The binder covers a surface of a Bacillus DUF2487 domain-containing protein where several helices, a strand and a loop present a mix of aromatic, aliphatic and polar side chains. The binder is a 71-residue miniprotein that meets this surface with two helices. Every structure and binding outcome described here comes from computation, not measurement.

Target sequence: MIWNGRDARLYQQEKSFIDSAVIPLLPIDFGNEMRRSASQGEYIQLFSSCLEKQFRGRIMLFPAIVYLSQEITDEKSSLLNRWSDLLHEEGFMHLFFITSDANWKSRESQLKGTLIWLPATPMEDMDDSFKYDFIENQVKQYVHKILEKWEKQ

Starting binder sequence: NDDGPVDETGTPLQREKARTAQAVRREKRATTRKLNALLAEAKPGSSAHKIIIEALQITEAATARLLELLS

Each trial edits the parent sequence, meaning the best binder so far, and is compared with it.

## Trial 1: position 31

Q: What does Thr31Trp do in the binder's first helix?

A: It is expected to reduce affinity and is dropped. Thr31 rests against target Trp117, where a bulky indole may not fit. The variant cannot be placed reliably on the target, so that explanation is tentative.

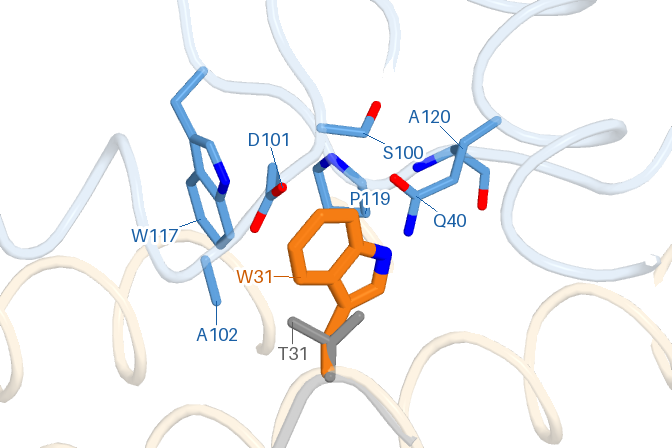
Thr31Trp, overlaid on the parent's pose, with the old side chain gray, the new one orange and target residues, including Ala102, Trp117 and Pro119, blue. The close-ups each come from a single predicted structure, whose polar contacts are dashed; the description keeps to bonds found in a majority of the models.

## Trial 2: position 16

Q: How does Glu16Met, earlier in that helix, fare?

A: Computed binding goes up sharply, and the edit enters the parent sequence. Glu16 hydrogen-bonds to the backbone of target Asp127 and touches Phe130, but brings its negative charge close to the aspartate's. Methionine lies against target Met126 and Phe130, probably replacing repulsion with nonpolar packing. Among other shifts, binder Arg19 reaches target Asp125, while binder Thr20 leaves target Phe130 and Phe134.

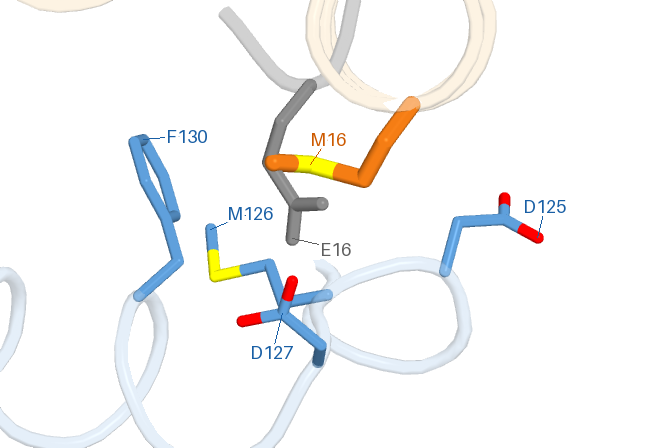
Glu16Met beside target Asp125, Met126, Asp127 and Phe130.

## Trial 3: position 35

Q: What follows from Leu35Lys in the first helix?

A: The variant comes out far behind in the prediction, so leucine stays. Leu35 contacts target Ala102, and a charge is plausibly costly at this nonpolar spot. No trustworthy bound arrangement emerges, leaving the lysine's contacts unknown.

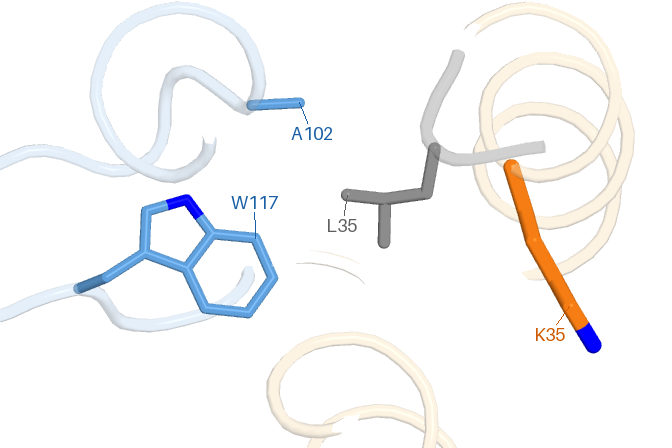
Leu35Lys, overlaid on the parent's pose, near target Ala102 and Trp117.

## Trial 4: position 47

Q: How does the binder respond to Ser47Asn in its second helix?

A: Computed binding is about level, and the edit is not kept. Serine only grazes target Ser109 and asparagine finds no lasting partner, so little seems to be at stake.

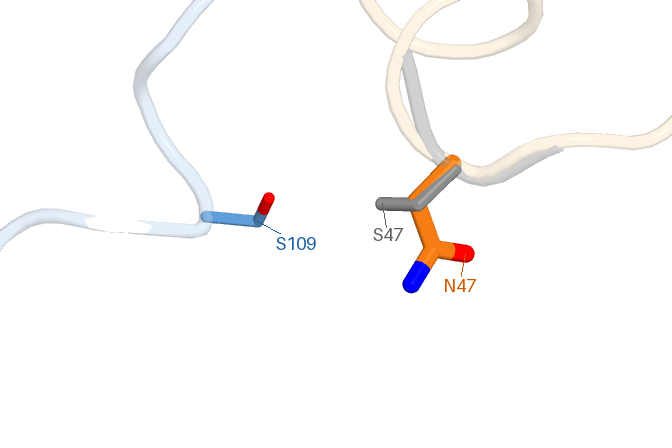
Ser47Asn beside target Ser109.

## Trial 5: position 16

Q: What is the effect of Met16Val?

A: Computed binding goes down, and methionine remains. Valine still meets target Met126 and Phe130, but its short, branched side chain probably fits them less closely than flexible methionine. Farther away, binder Ile51 and Ile58 lose touch with target Glu108 and Pro119, respectively.

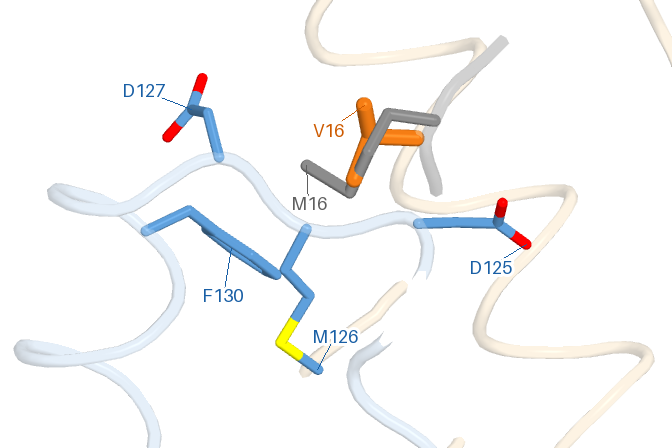
Met16Val with target Met126, Phe130 and their neighbours.

## Trial 6: positions 23 and 69

Q: What does Ala23Leu/Leu69Ile, an edit in each helix, do?

A: Predicted affinity hardly moves, and neither edit is retained. Leu23 keeps alanine's contact with target Pro122 and adds Glu124. Binder Leu69 sits against target Phe134, whereas isoleucine merely brushes that ring and Phe130. The edits may offset each other, or both may be neutral.

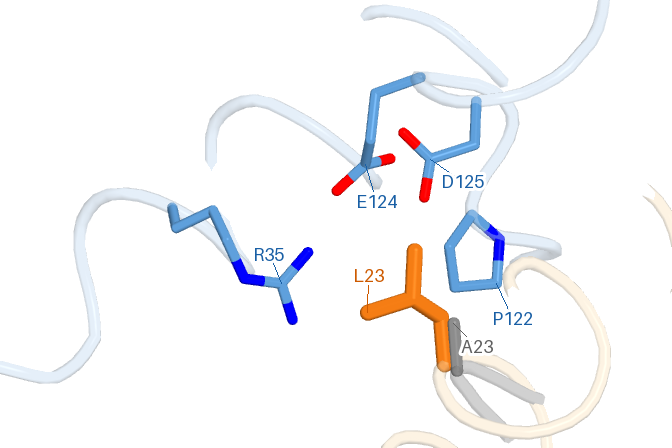
Ala23Leu near target Pro122, Glu124 and Asp125.

## Trial 7: position 27

Q: How does Glu27Asn in the first helix turn out?

A: It comes out behind in the prediction and is set aside. Glu27 forms a salt bridge with target Arg36 and touches Pro122; the shorter, neutral asparagine keeps only the proline contact. Binder Thr31 also loses its hydrogen bond to that arginine. Losing this hold on Arg36 is the likely cost.

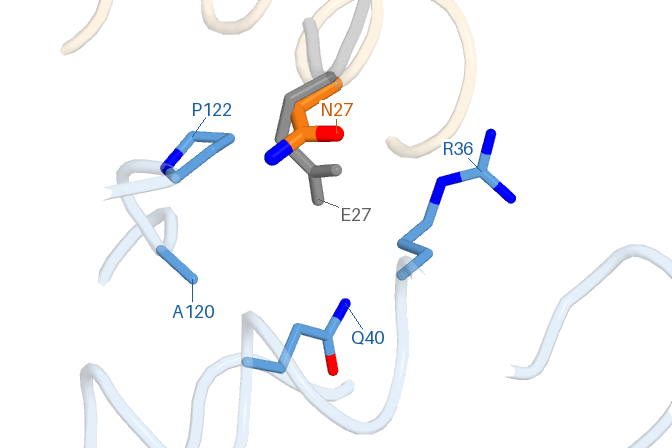
Glu27Asn among target Arg36, Gln40, Ala120 and Pro122.

## Trial 8: position 69

Q: What happens with Leu69Trp, near the end of the second helix?

A: Expected affinity is much the same, so leucine stays. Tryptophan extends beyond target Phe134 to Phe130, Asp133 and Asn137. Binder Met16 gains target Asp127, while binder Ile58 loses target Pro119. Broader contact alone does not guarantee a better prediction.

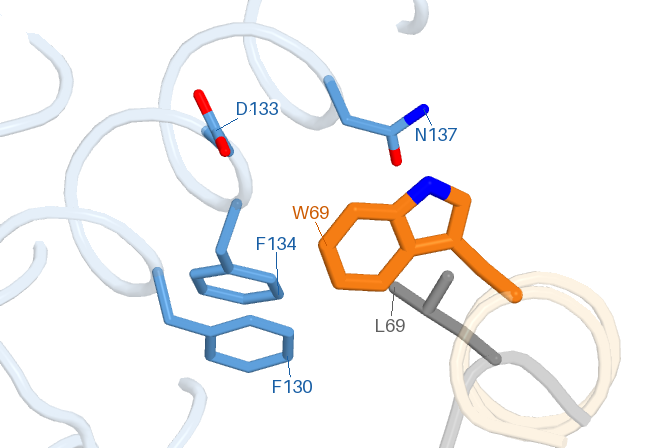
Leu69Trp with target Phe130, Asp133, Phe134 and Asn137.

## Trial 9: position 19

Q: Where does Arg19His in the first helix leave the binder?

A: It roughly ties in the prediction, and arginine is retained. Histidine still leans on target Asp125 but lacks arginine's salt bridge, and binder Met16 now touches that aspartate too. The bridge may contribute little, or the new contact may compensate.

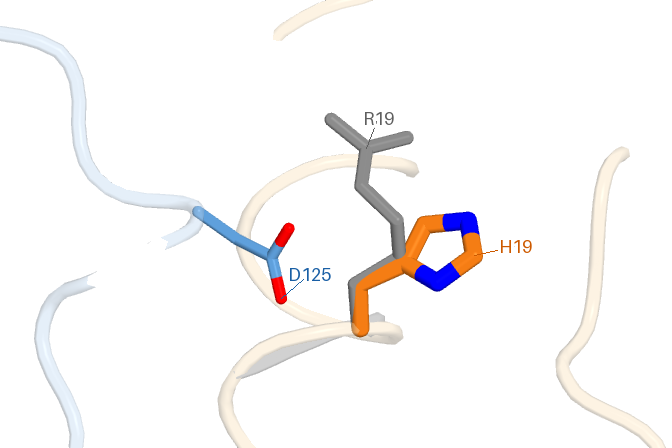
Arg19His beside target Asp125.

## Trial 10: position 62

Q: What comes of Ala62Ser in the second helix?

A: Computed binding holds about steady, and the parent sequence stands. Both small side chains rest on target Pro119, and the added hydroxyl appears to make little difference.

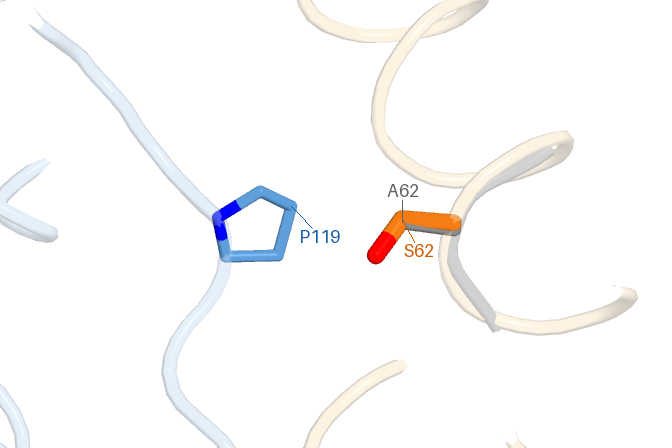
Ala62Ser next to target Pro119.

## Trial 11: positions 34 and 66

Q: How does Lys34Glu/Leu66Ile fare?

A: The pair is expected to enhance affinity, and both edits are carried forward. In the first helix, Lys34 sits near the like-charged target Arg36, whereas glutamate forms a salt bridge with it. In the second, Ile66 keeps leucine's contact with target Phe134 and adds Gln138, though binder Arg65 loses its hydrogen bond to target Gln141. Charge reversal and altered packing could each help; this trial cannot separate them.

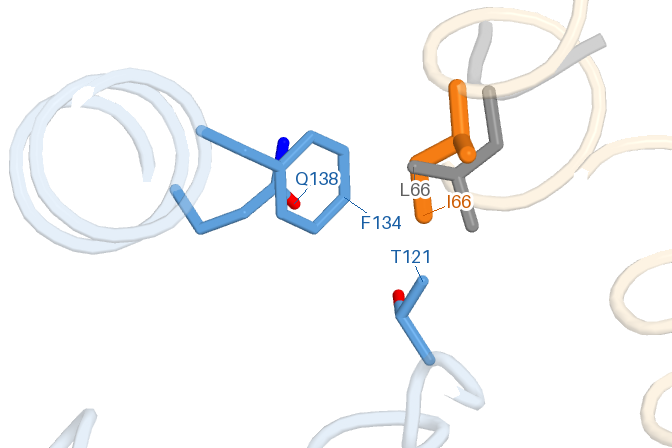
Leu66Ile among target Thr121, Phe134 and Gln138.

## Trial 12: position 66

Q: What does Ile66Phe do?

A: Computed binding goes down, so isoleucine remains. Both residues contact target Phe134 and Gln138, so the contacts do not explain the decline. The larger, rigid ring may fit less comfortably.

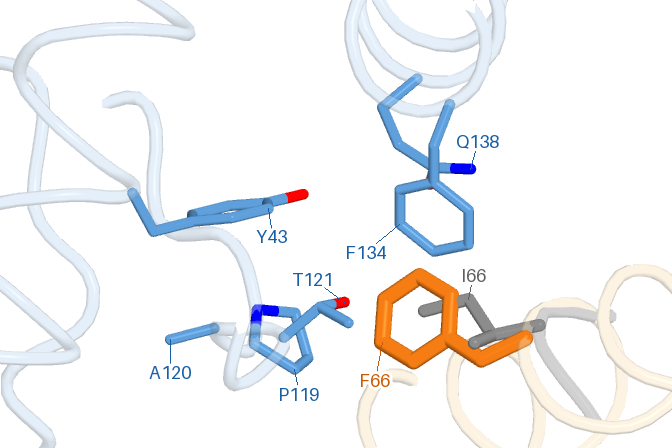
Ile66Phe with target Tyr43, Thr121, Phe134 and Gln138.

## Trial 13: positions 16 and 69

Q: What is the result of Met16Lys/Leu69Ala?

A: This pair is expected to reduce affinity and is discarded. Met16 nestles against target Asp125, Met126 and Phe130, while lysine only skims Asp125. Ala69 gives up leucine's contact with target Phe134 and scarcely reaches Phe130. Binder Lys17 also loses target Phe130, and binder Ile66 trades target Gln138 for Thr121. Thinner coverage of the aromatic patch probably matters, but neither edit can be singled out.

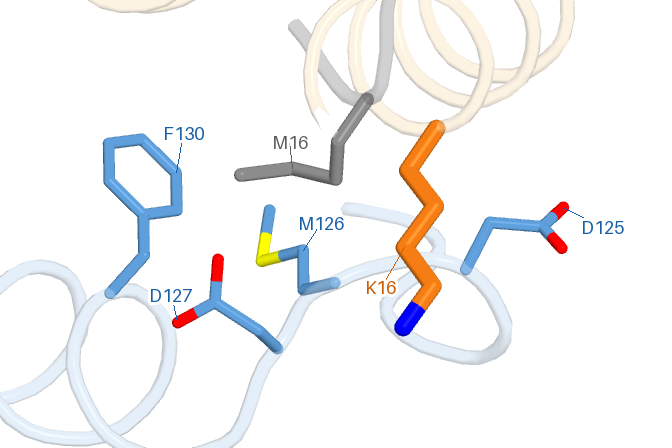
Met16Lys near target Asp125, Met126, Asp127 and Phe130.

## Trial 14: position 27

Q: How does Glu27Asn fare now that the parent sequence carries Glu34 and Ile66?

A: It again comes out behind in the prediction and is not kept. Asparagine retains target Pro122 but loses the salt bridge to Arg36 and a hydrogen bond to Gln40. Binder contacts with target Met126, Pro119 and Gln138 also lapse. Binder Glu34 apparently cannot stand in for Glu27.

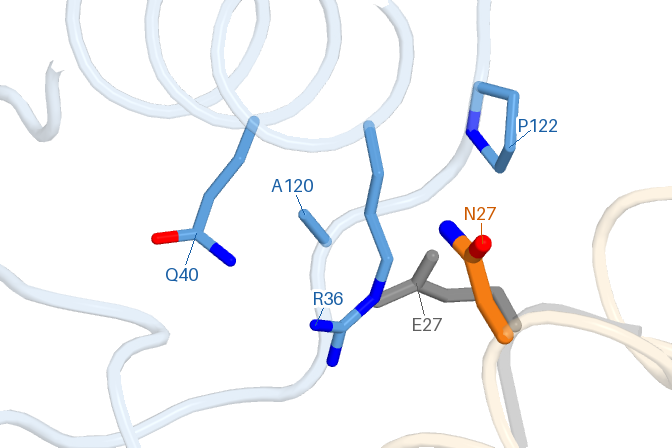
Glu27Asn with target Arg36, Gln40, Ala120 and Pro122.

## Trial 15: position 51

Q: What happens with Ile51Ser in the second helix?

A: It comes out ahead in the prediction and joins the parent sequence. Isoleucine lies against target Lys105 and Glu108; serine keeps the lysine contact and hydrogen-bonds to the glutamate. Binder Ser47 gains a hydrogen bond to target Ser109, and binder Glu54 settles against target Lys105, although binder Ile58 leaves target Pro119. A small polar group seems better suited to this charged patch.

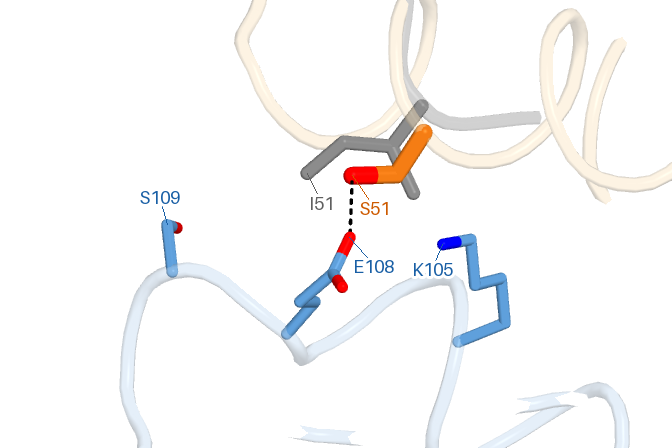
Ile51Ser beside target Lys105, Glu108 and Ser109.

## Trial 16: positions 16 and 27

Q: What effect does Met16Lys/Glu27Tyr have?

A: Computed binding goes down, and neither edit is adopted. Lysine loses methionine's packing with target Asp125, Met126 and Phe130, only brushing Asp127. Tyrosine spreads over target Arg36, Ser39 and Ala120 through Pro122 and hydrogen-bonds to Glu124, but forfeits glutamate's Arg36 salt bridge and Gln40 hydrogen bond. Binder Thr20, Ala23 and Val24 gain contacts with the target loop, while binder Arg19 and Leu35 lose target Asp125 and Ala102, respectively. The losses seem to outweigh the gains, though each edit's share is unknown.

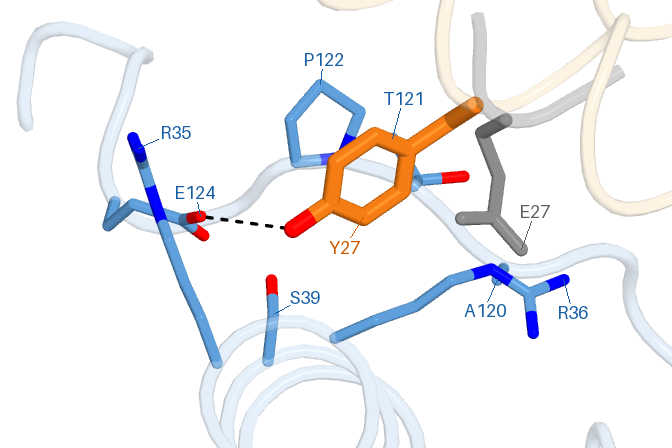
Glu27Tyr among target Arg36, Ser39, Pro122 and Glu124.

## The best design

The best design carries Glu16Met/Lys34Glu/Ile51Ser/Leu66Ile and comes out far ahead of the start in the prediction, with a confidently modelled interface.

Final binder sequence: NDDGPVDETGTPLQRMKARTAQAVRREKRATTRELNALLAEAKPGSSAHKSIIEALQITEAATARILELLS

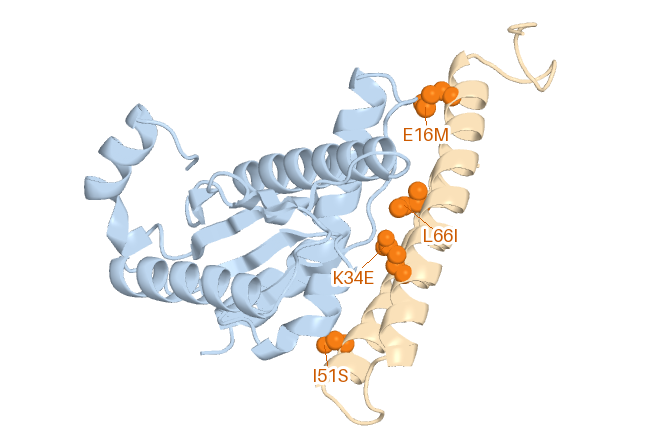
The whole final complex, with the target pale blue, the binder pale orange and side chains that differ from the start as orange spheres.

## What the target wants

Around target Met126, Phe130 and Phe134, the predictions favor nonpolar side chains of suitable shape: methionine over glutamate or valine at binder position 16, and isoleucine over phenylalanine at 66. Both variants containing Lys16 fall behind, and enlarging Leu69 to tryptophan brings no clear benefit. Against target Ala102 and Trp117, they favor keeping binder Thr31 and Leu35, avoiding tryptophan at the former and especially lysine at the latter.

At the polar patches, the predictions favor complementary partners. Target Arg36 pairs with glutamate at binder positions 27 and 34, though Glu34 is supported only together with Ile66, and Glu27 is best not traded for asparagine. Beside target Lys105 and Glu108, they favor a small, hydrogen-bonding serine over isoleucine at binder position 51.